Mutating a minibinder against a DUF1320 protein

The target is a DUF1320 domain-containing protein from Desulfuromonadales.

Target sequence: MPYSQLADIQERIPEDILLQLTDDADTGSVDEAKVTAAITRGDSEIDAWCGGRYSVPFATVPPIIAELSADLATYYLYSRRQEIIPESRSDRYKANQALLKAISAGQVQLPGAASAKTGATRIEVTSNDRLFNRGSLKGGF

Starting binder: SREEKRERVREKFEELSEKNPAKALLANFLFFRLFDERYGADSDDEDLYYDYKGAFLDYVLDNYGEDFDDDFESVKEFVEDFAKEYNAQ

Backbone model:
Amino acid sequence: MPYSQLADIQERIPEDILLQLTDDADTGSVDEAKVTAAITRGDSEIDAWCGGRYSVPFATVPPIIAELSADLATYYLYSRRQEIIPESRSDRYKANQALLKAISAGQVQLPGAASAKTGATRIEVTSNDRLFNRGSLKGGF
Amino acid sequence: SREEKRERVREKFEELSEKNPAKALLANFLFFRLFDERYGADSDDEDLYYDYKGAFLDYVLDNYGEDFDDDFESVKEFVEDFAKEYNAQ
């Protein structure tokens, strides 16, 4: 299930620009398959970042994930035609990556998203049976 | 110069990040929607980008510790308030 839709991309990119970015065959219309491919690429990237902490794909898409999906898709669409990517656009992608990294690390929370907690392989190491016996701080985790 | 503007923006973002990393990341992410709304999603004017981002980060730093939390909706409301105040100038 995609985290964003064509309509979300159309809100972000003027229609005439979206036509220029997608219409490889000169049909005169936006190539929706190109938009769908960009969304899928971004969603796969989101799943790759989030899958260690959350159950992916998200059954109920958090609003921040929907925004990230549309933003990544937009980046990939503009990248189809630009020889040199403006700093603003590359910085935008880096901001998306940093946010996804923080979501993956638990620094930014996704309220209501299903946890992948049972799949985390490092939880066994934090059983606490020996660490607390040494008087180590809880931050030893 | 653009290099000087870029460095100032970087320094401001780092200052915000030291105070609250989650707010910094969310604010930086949401900034780009404001940039699109003001200058268009197809803008590649890098001087406008750094000028607007600098003003944005000054606003966030000047209002740091106000009644907005580090959740997405709270930061979104705060970021939208910046746009209203900036556009009134």

All structures and changes in binding described here come from computation, not from measurement.

1. The first step changes the binder's Arg6 to Tyr and Phe32 to Gln. Arg6 forms a salt bridge with the target's Glu87, and Phe32 rests against the target's Asp91 and Arg92. The pair is predicted to destabilize the complex greatly. Tyr6 touches Glu87 and the target's Phe141, while Gln32 keeps Arg92 and hydrogen-bonds to the target's Asn96. These contacts probably cannot replace a charge pair and a broad aromatic face.

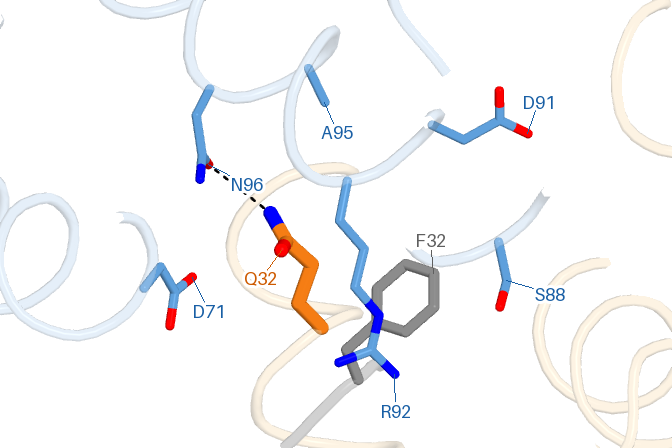
Phe32 to Gln near the target's Asp91, Arg92 and Asn96, with the old side chain gray, the new one orange and target residues blue. These views use one predicted model apiece and draw its polar contacts as dashes; the text goes by what most predictions agree on, which may be fewer bonds.

2. Next come Ala41 to Tyr, Tyr50 to Pro and Glu73 to Val. Ala41's backbone hydrogen-bonds to the target's Tyr78 and Arg89, Tyr50 hydrogen-bonds to its Glu87, and Glu73 grazes its Pro63. The predicted effect is strongly negative. The binder shifts, Tyr41 meets the target's Arg12, and the other two positions lose contact. Proline may also disturb the binder's third helix.

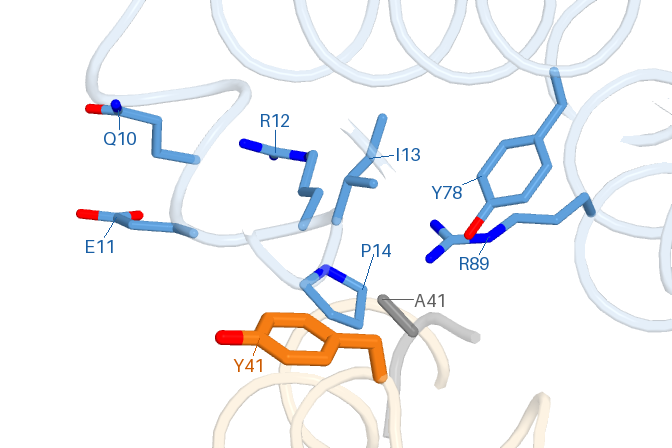
Ala41 to Tyr beside the target's Arg12, Tyr78 and Arg89.

3. This step tries Ala22 to Ser, Leu25 to Glu and Phe32 to Leu. On the target, Ala22 brushes Gln107 and Val108, Leu25 sits against Ala98, and Phe32 covers Asp91 and Arg92. The mutations are predicted to weaken binding sharply. Ser22 adds little, Leu32 loses Asp91, and Glu25 puts a charge against nonpolar Ala98, a likely mismatch.

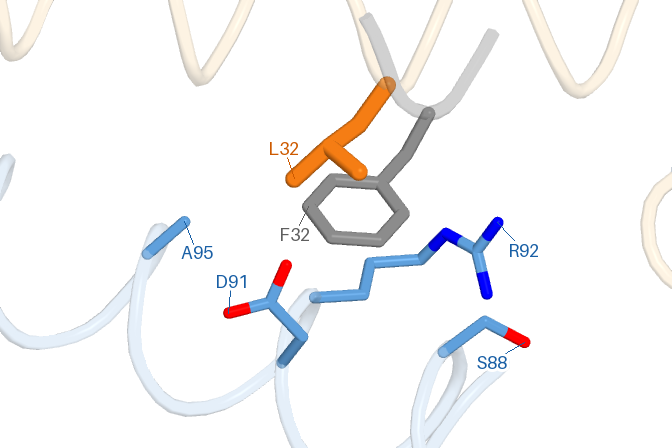
Phe32 to Leu near the target's Asp91 and Arg92.

4. Phe32 to Tyr is paired with Tyr50 to Ser, altering the rings that touch the target's Asp91 and Arg92, and its Glu87, respectively. This is predicted to be harmful. Tyr32 keeps Arg92 and hydrogen-bonds to the backbone of the target's Phe141, but loses Asp91. Ser50 appears too short to reach Glu87.

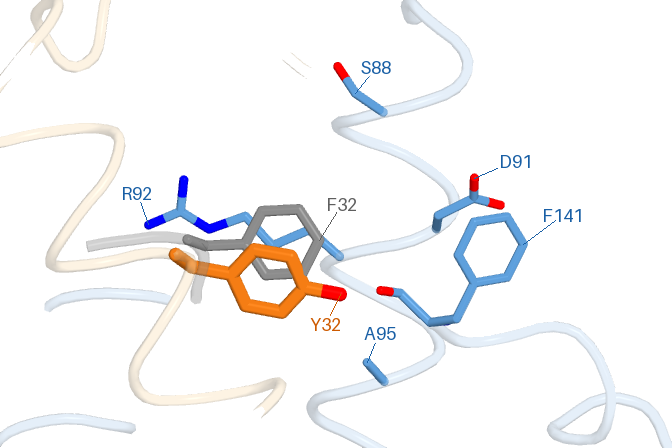
Phe32 to Tyr with the target's Asp91, Arg92 and Phe141.

5. The mutations here are Ala22 to Thr and Asp36 to Glu. Ala22 only skims the target's Gln107 and Val108, while Asp36 pairs with its Arg92. Together they are predicted to stabilize the complex, and both carry forward in the new incumbent, the best design so far. Thr22 hydrogen-bonds to Gln107, and the longer Glu36 bridges to the target's Arg12 as well as Arg92. The binder's Leu25 also gains the target's Leu99 and Ala102, and its Leu26 gains Val108. Either mutation could be responsible.

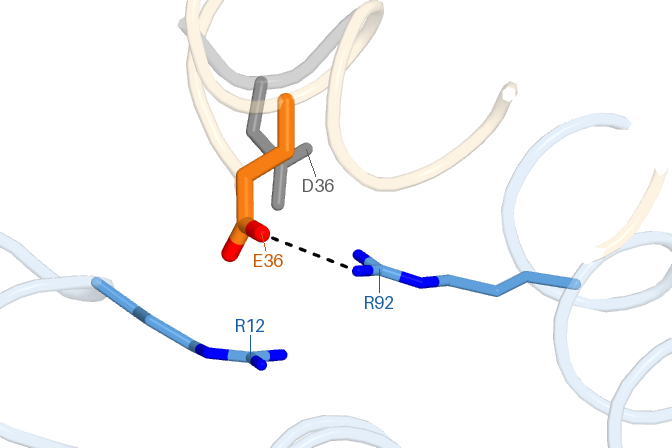
Asp36 to Glu with the target's Arg12 and Arg92.

6. The incumbent receives Phe32 to Leu, Phe35 to Gly and Tyr49 to Lys. Phe32 now lies on the target's Asp91, Arg92 and Ala95, Phe35 grazes Ser88, and Tyr49 leans on Ser88 and hydrogen-bonds to Asp91. The predicted effect is large and negative. Leu32 holds only Arg92, Gly35 touches nothing, and Lys49 makes no salt bridge with Asp91. Removing these rings probably strips away packing, and glycine may loosen the helix.

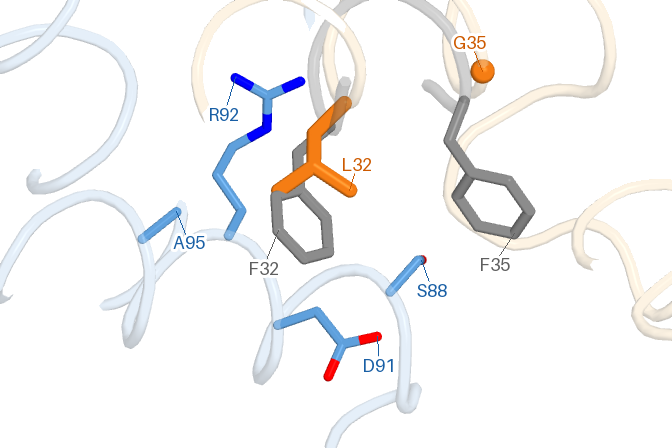
Phe32 to Leu and Phe35 to Gly near the target's Ser88, Asp91 and Arg92.

7. Ser17 to Ile, Phe32 to Tyr and Arg33 to Lys are tried together. Ser17 has no lasting contact, Phe32 covers the patch around the target's Arg92, and Arg33 lies against its Arg12. They are predicted to weaken binding severely. Tyr32 keeps the old ring's partners, Ile17 skims the target's Ala98, and Lys33 moves to its Glu67. The binder shifts and loses its Arg6 salt bridge and Thr22 hydrogen bond, which may explain the cost.

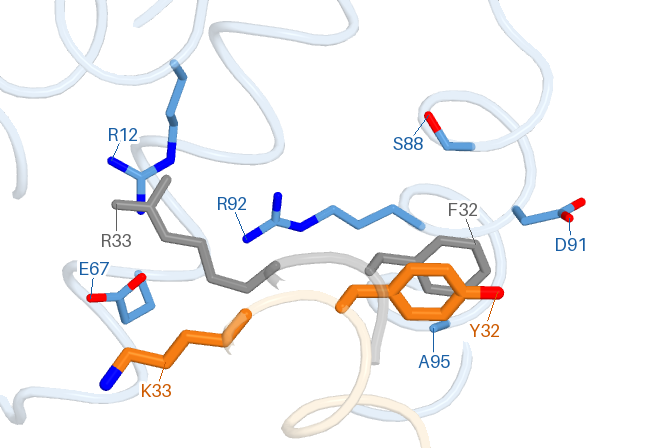
Phe32 to Tyr and Arg33 to Lys near the target's Arg12, Glu67 and Arg92.

8. Leu30 to Tyr and Leu48 to Ile change binder residues with no steady target partner. The pair is predicted to be harmless but no improvement, so the incumbent stays. Tyr30 reaches the target's Ile64 and Ile48 remains out of contact. Losses elsewhere, including the salt bridge from the binder's Glu36 to the target's Arg12, may offset the gains.

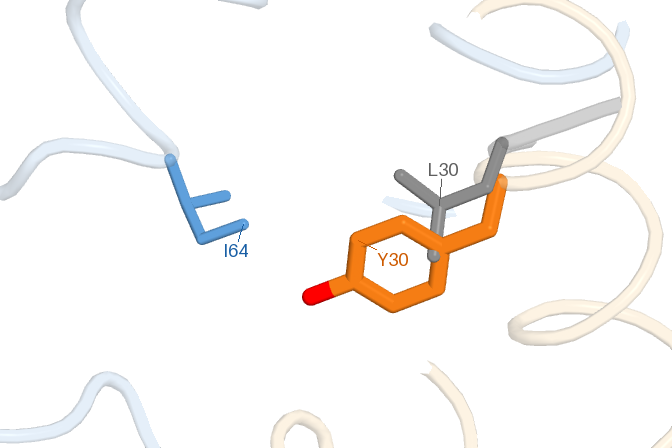
Leu30 to Tyr beside the target's Ile64.

9. Glu36 to Tyr comes with Asp42 to Met. Glu36 pairs with the target's Arg12 and Arg92, and Asp42 touches its Tyr78. The change is predicted to destabilize the complex. Tyr36 packs and hydrogen-bonds around the target's Ser88 and Arg89 and still touches Arg92, while Met42 loses contact. This arginine-rich surface probably prefers the acids.

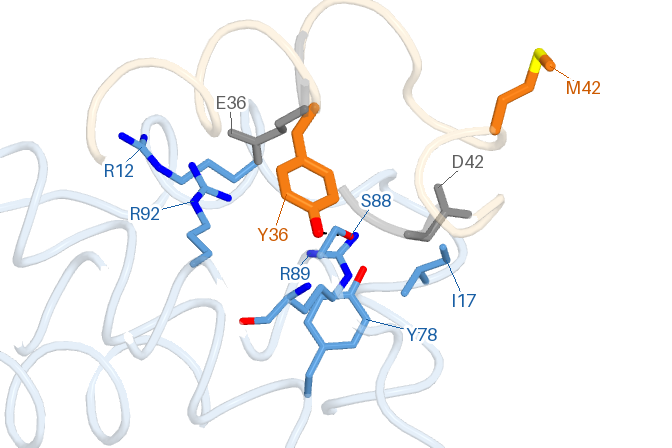
Glu36 to Tyr and Asp42 to Met near the target's Arg12, Tyr78, Arg89 and Arg92.

10. This step combines Ser43 to Pro, Phe72 to Tyr and Phe82 to Trp. Ser43 brushes the target's Pro86, Ser88 and Arg89, Phe72 rests on its Pro63 and Ile64, and Phe82 has no partner. The predicted effect is positive, and all three join the incumbent. Tyr72 keeps Ile64, while Pro43 and Trp82 make no steady contact. Elsewhere the binder's Arg33 gains a salt bridge to the target's Glu11, and its Ala41 meets Pro14, though Glu36 loses its bridge to Arg12. The benefit may be indirect, perhaps from proline stiffening the loop.

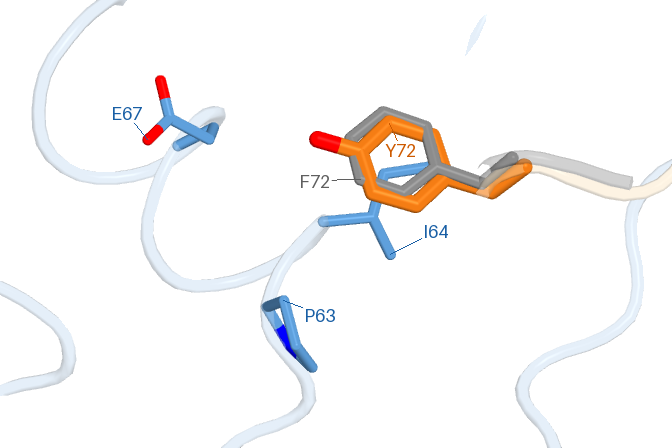
Phe72 to Tyr with the target's Pro63, Ile64 and Glu67.

11. Leu30 to Tyr returns, with Glu37 to Lys and Tyr59 to Phe. None of the old residues holds on to the target. The predicted effect is neutral, and the mutations are dropped. The new side chains also stay out of contact, which probably explains the tolerance.

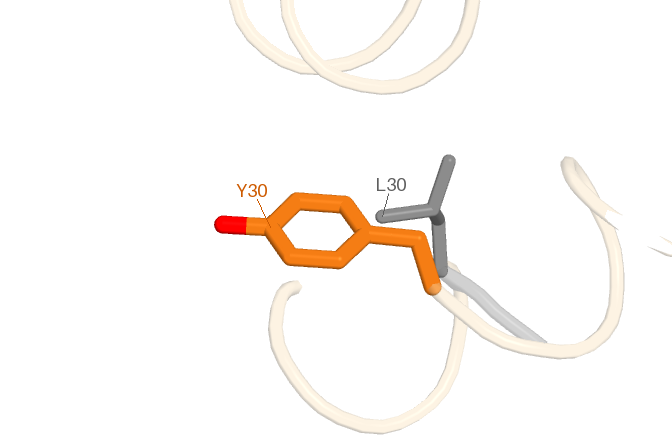
Leu30 to Tyr, with no target residue close enough to draw.

12. Now Leu30 to Tyr accompanies Tyr50 to Gln. Leu30 has no partner, whereas Tyr50 hydrogen-bonds to the target's Glu87. This is predicted to be very harmful. Gln50 scarcely reaches Glu87, Tyr30 skims the target's Ile64 and Glu67, and the binder's Arg33 loses its bridge to Glu11. Since Tyr30 was tolerated in steps 8 and 11, suspicion falls on Gln50.

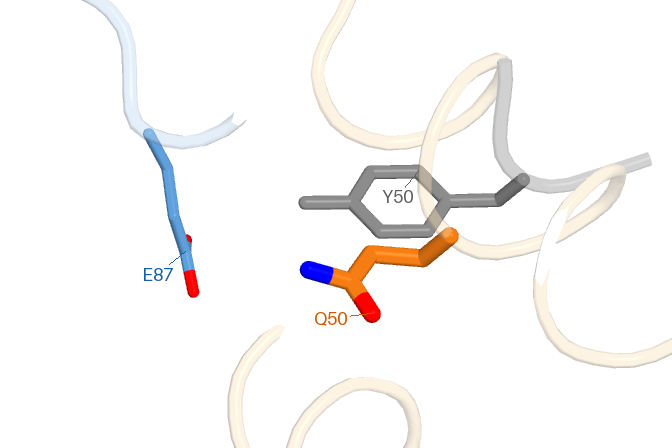
Tyr50 to Gln beside the target's Glu87.

13. Pro21 to Ile and Asn28 to Gln alter residues that just brush the target's Gln107 and Ala95, respectively. Binding is predicted to stay about the same, and the incumbent stands. Both new side chains sit more fully against those partners. However, the binder's Leu25 leaves the target's Ala98, Leu99 and Ala102, so one patch seems traded for another.

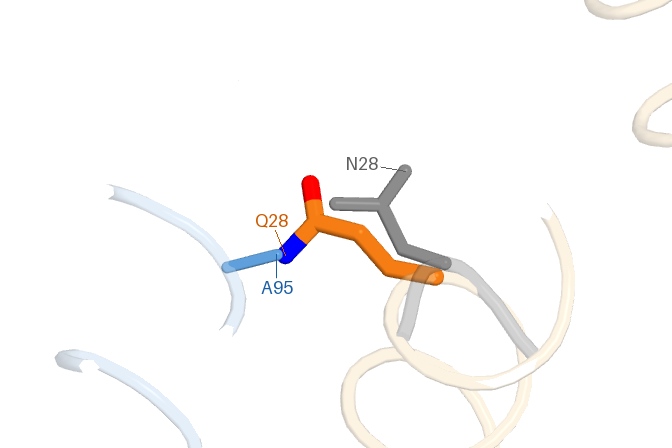
Asn28 to Gln beside the target's Ala95.

14. Asn28 to Gln is now combined with Tyr50 to Gln, replacing a glancing contact with the target's Ala95 and a hydrogen bond to its Glu87. The pair is predicted to weaken binding. Gln28 touches Ala95 and hydrogen-bonds to the backbone of the target's terminal Gly140 and Phe141, but Gln50 again hardly meets Glu87. Catching the chain end apparently does not make up for losing Tyr50.

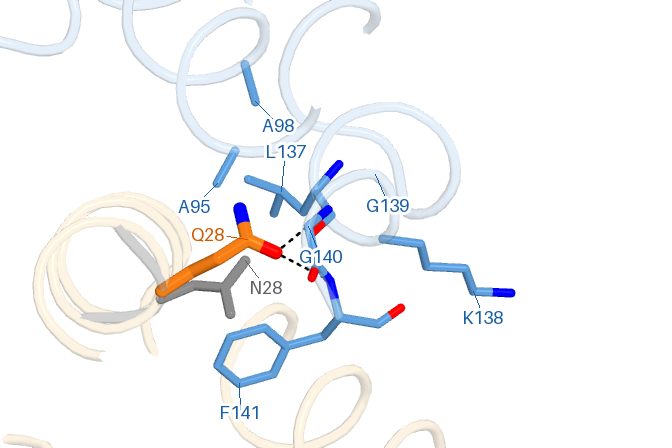
Asn28 to Gln near the target's Ala95, Gly140 and Phe141, with the old binder laid onto the new pose.

15. The next mutations are Phe29 to Tyr, Phe32 to Val and Phe35 to Val. On the target, Phe29 nestles against Glu67, Leu68 and Leu99, Phe32 covers Asp91, Arg92 and Ala95, and Phe35 grazes Ser88. They are predicted to destabilize the complex substantially. The binder shifts, and Tyr29 trades Glu67 for a hydrogen bond to the target's Asp71. Val32 keeps only Arg92 and Val35 touches nothing. Valine is small and a poor helix former, both plausible costs.

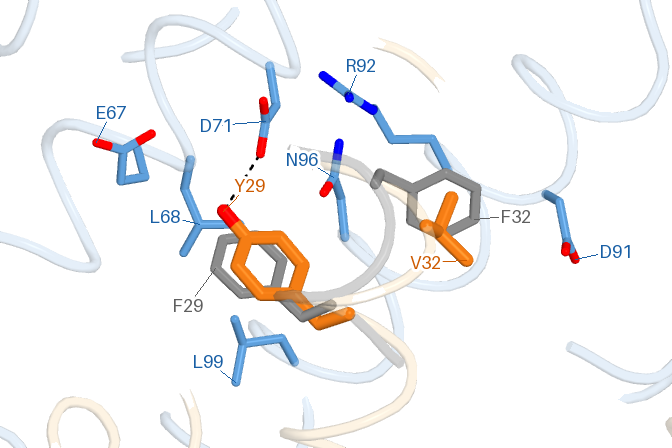
Phe29 to Tyr and Phe32 to Val near the target's Leu68, Asp71, Arg92 and Leu99.

16. Lys53 to Tyr and Asp67 to Asn involve binder residues without a steady hold on the target. The predicted effect is strongly negative. Neither replacement makes contact, and although the binder's Asp42 loses a salt bridge to the target's Arg89, the contacts do not really explain so large a drop.

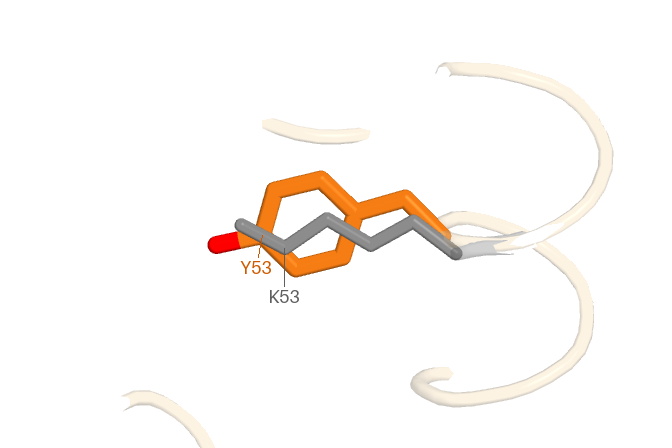
Lys53 to Tyr, with no target residue near enough to show.

17. Asn28 to Phe is tried with Phe29 to Lys. Asn28 skims the target's Ala95, and Phe29 lies against its Glu67, Leu68 and Leu99. This is predicted to weaken binding greatly. Phe28 settles on Ala95, while Lys29 forms a salt bridge with the target's Asp71 but loses Leu68. A charge is probably poor compensation for a ring between leucines.

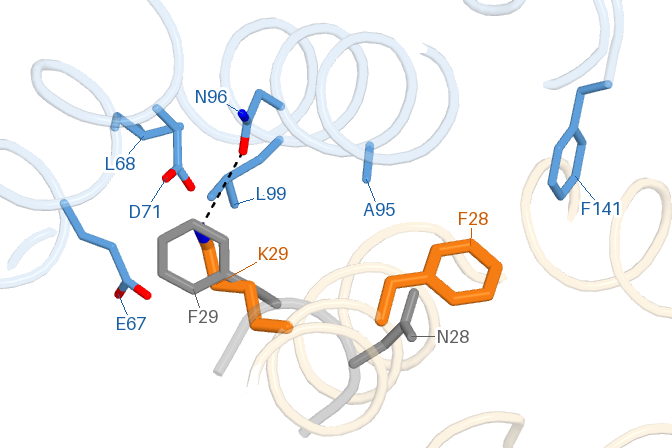
Asn28 to Phe and Phe29 to Lys near the target's Leu68, Asp71, Ala95 and Leu99.

18. Phe29 to Val and Tyr50 to Trp change the ring beside the target's Leu68 and Leu99 and the one bonded to its Glu87. They are predicted to be harmful. Val29 touches the target's Ala95 and Leu99 but loses Glu67 and Leu68. Trp50 lies on Glu87 and Asp91 without the hydrogen bond. An underfilled site and the missing hydroxyl may both contribute.

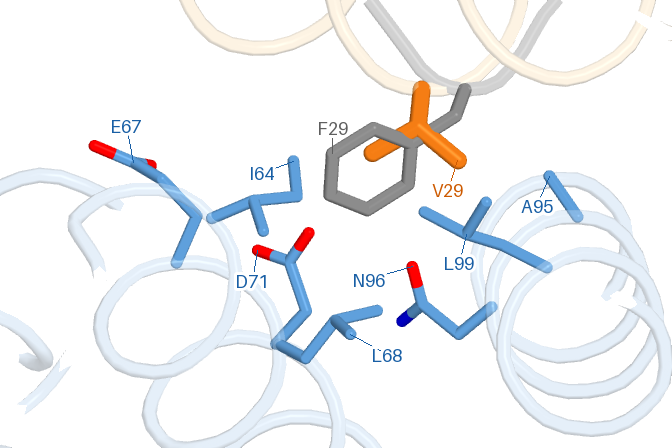
Phe29 to Val near the target's Leu68, Ala95 and Leu99.

19. This step makes Arg33 to Lys, Phe35 to Val and Glu36 to Ile. Arg33 bridges the target's Glu11 and Glu67, Phe35 brushes its Ser88, and Glu36 pairs with its Arg92. The complex is predicted to be heavily destabilized. The binder shifts, Val35 and Ile36 lose contact, and Lys33 makes neither salt bridge while staying near the target's positive Arg12. Dismantling this charge network is the likely cause.

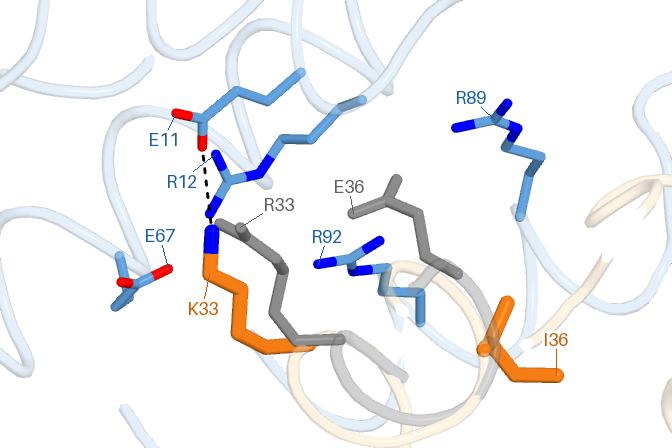
Arg33 to Lys and Glu36 to Ile near the target's Glu11, Arg12, Glu67 and Arg92.

The best design is the incumbent from step 10, predicted to bind far better than the start through a confidently modelled interface. It carries Ala22 to Thr, Asp36 to Glu, Ser43 to Pro, Phe72 to Tyr and Phe82 to Trp.

Final binder: SREEKRERVREKFEELSEKNPTKALLANFLFFRLFEERYGADPDDEDLYYDYKGAFLDYVLDNYGEDFDDDYESVKEFVEDWAKEYNAQ

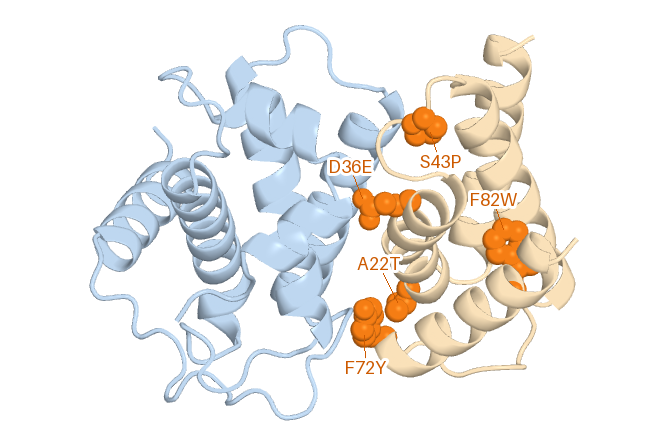
The final complex, with the target pale blue, the binder pale orange and side chains that differ from the start as orange spheres.

What does this target want? Mutations always came in groups, so single positions are judged by inference, but the predictions favor a nonpolar face on the binder's second helix. Phe29 meets the target's Leu68 and Leu99, and Phe32 covers its Asp91, Arg92 and Ala95. Leu25 and Leu26 extend that face to the target's Ala98, Ala102 and Val108, and Thr22 adds a hydrogen bond to Gln107.

Around it, the predictions favor matched charges: binder Arg6 for the target's Glu87, Arg33 for Glu11 and Glu67, Glu36 for Arg92, and Asp42 for Arg89. The binder's Tyr49 and Tyr50 supply hydroxyls for the target's Asp91 and Glu87, and its Tyr72 rests on Ile64.

The predictions argue against replacing Phe29, Phe32 or Tyr50, even with other aromatics, against a charge at binder position 25, and against giving up Arg33 or the acid at 36. Extra contacts at the margins did not repay such losses.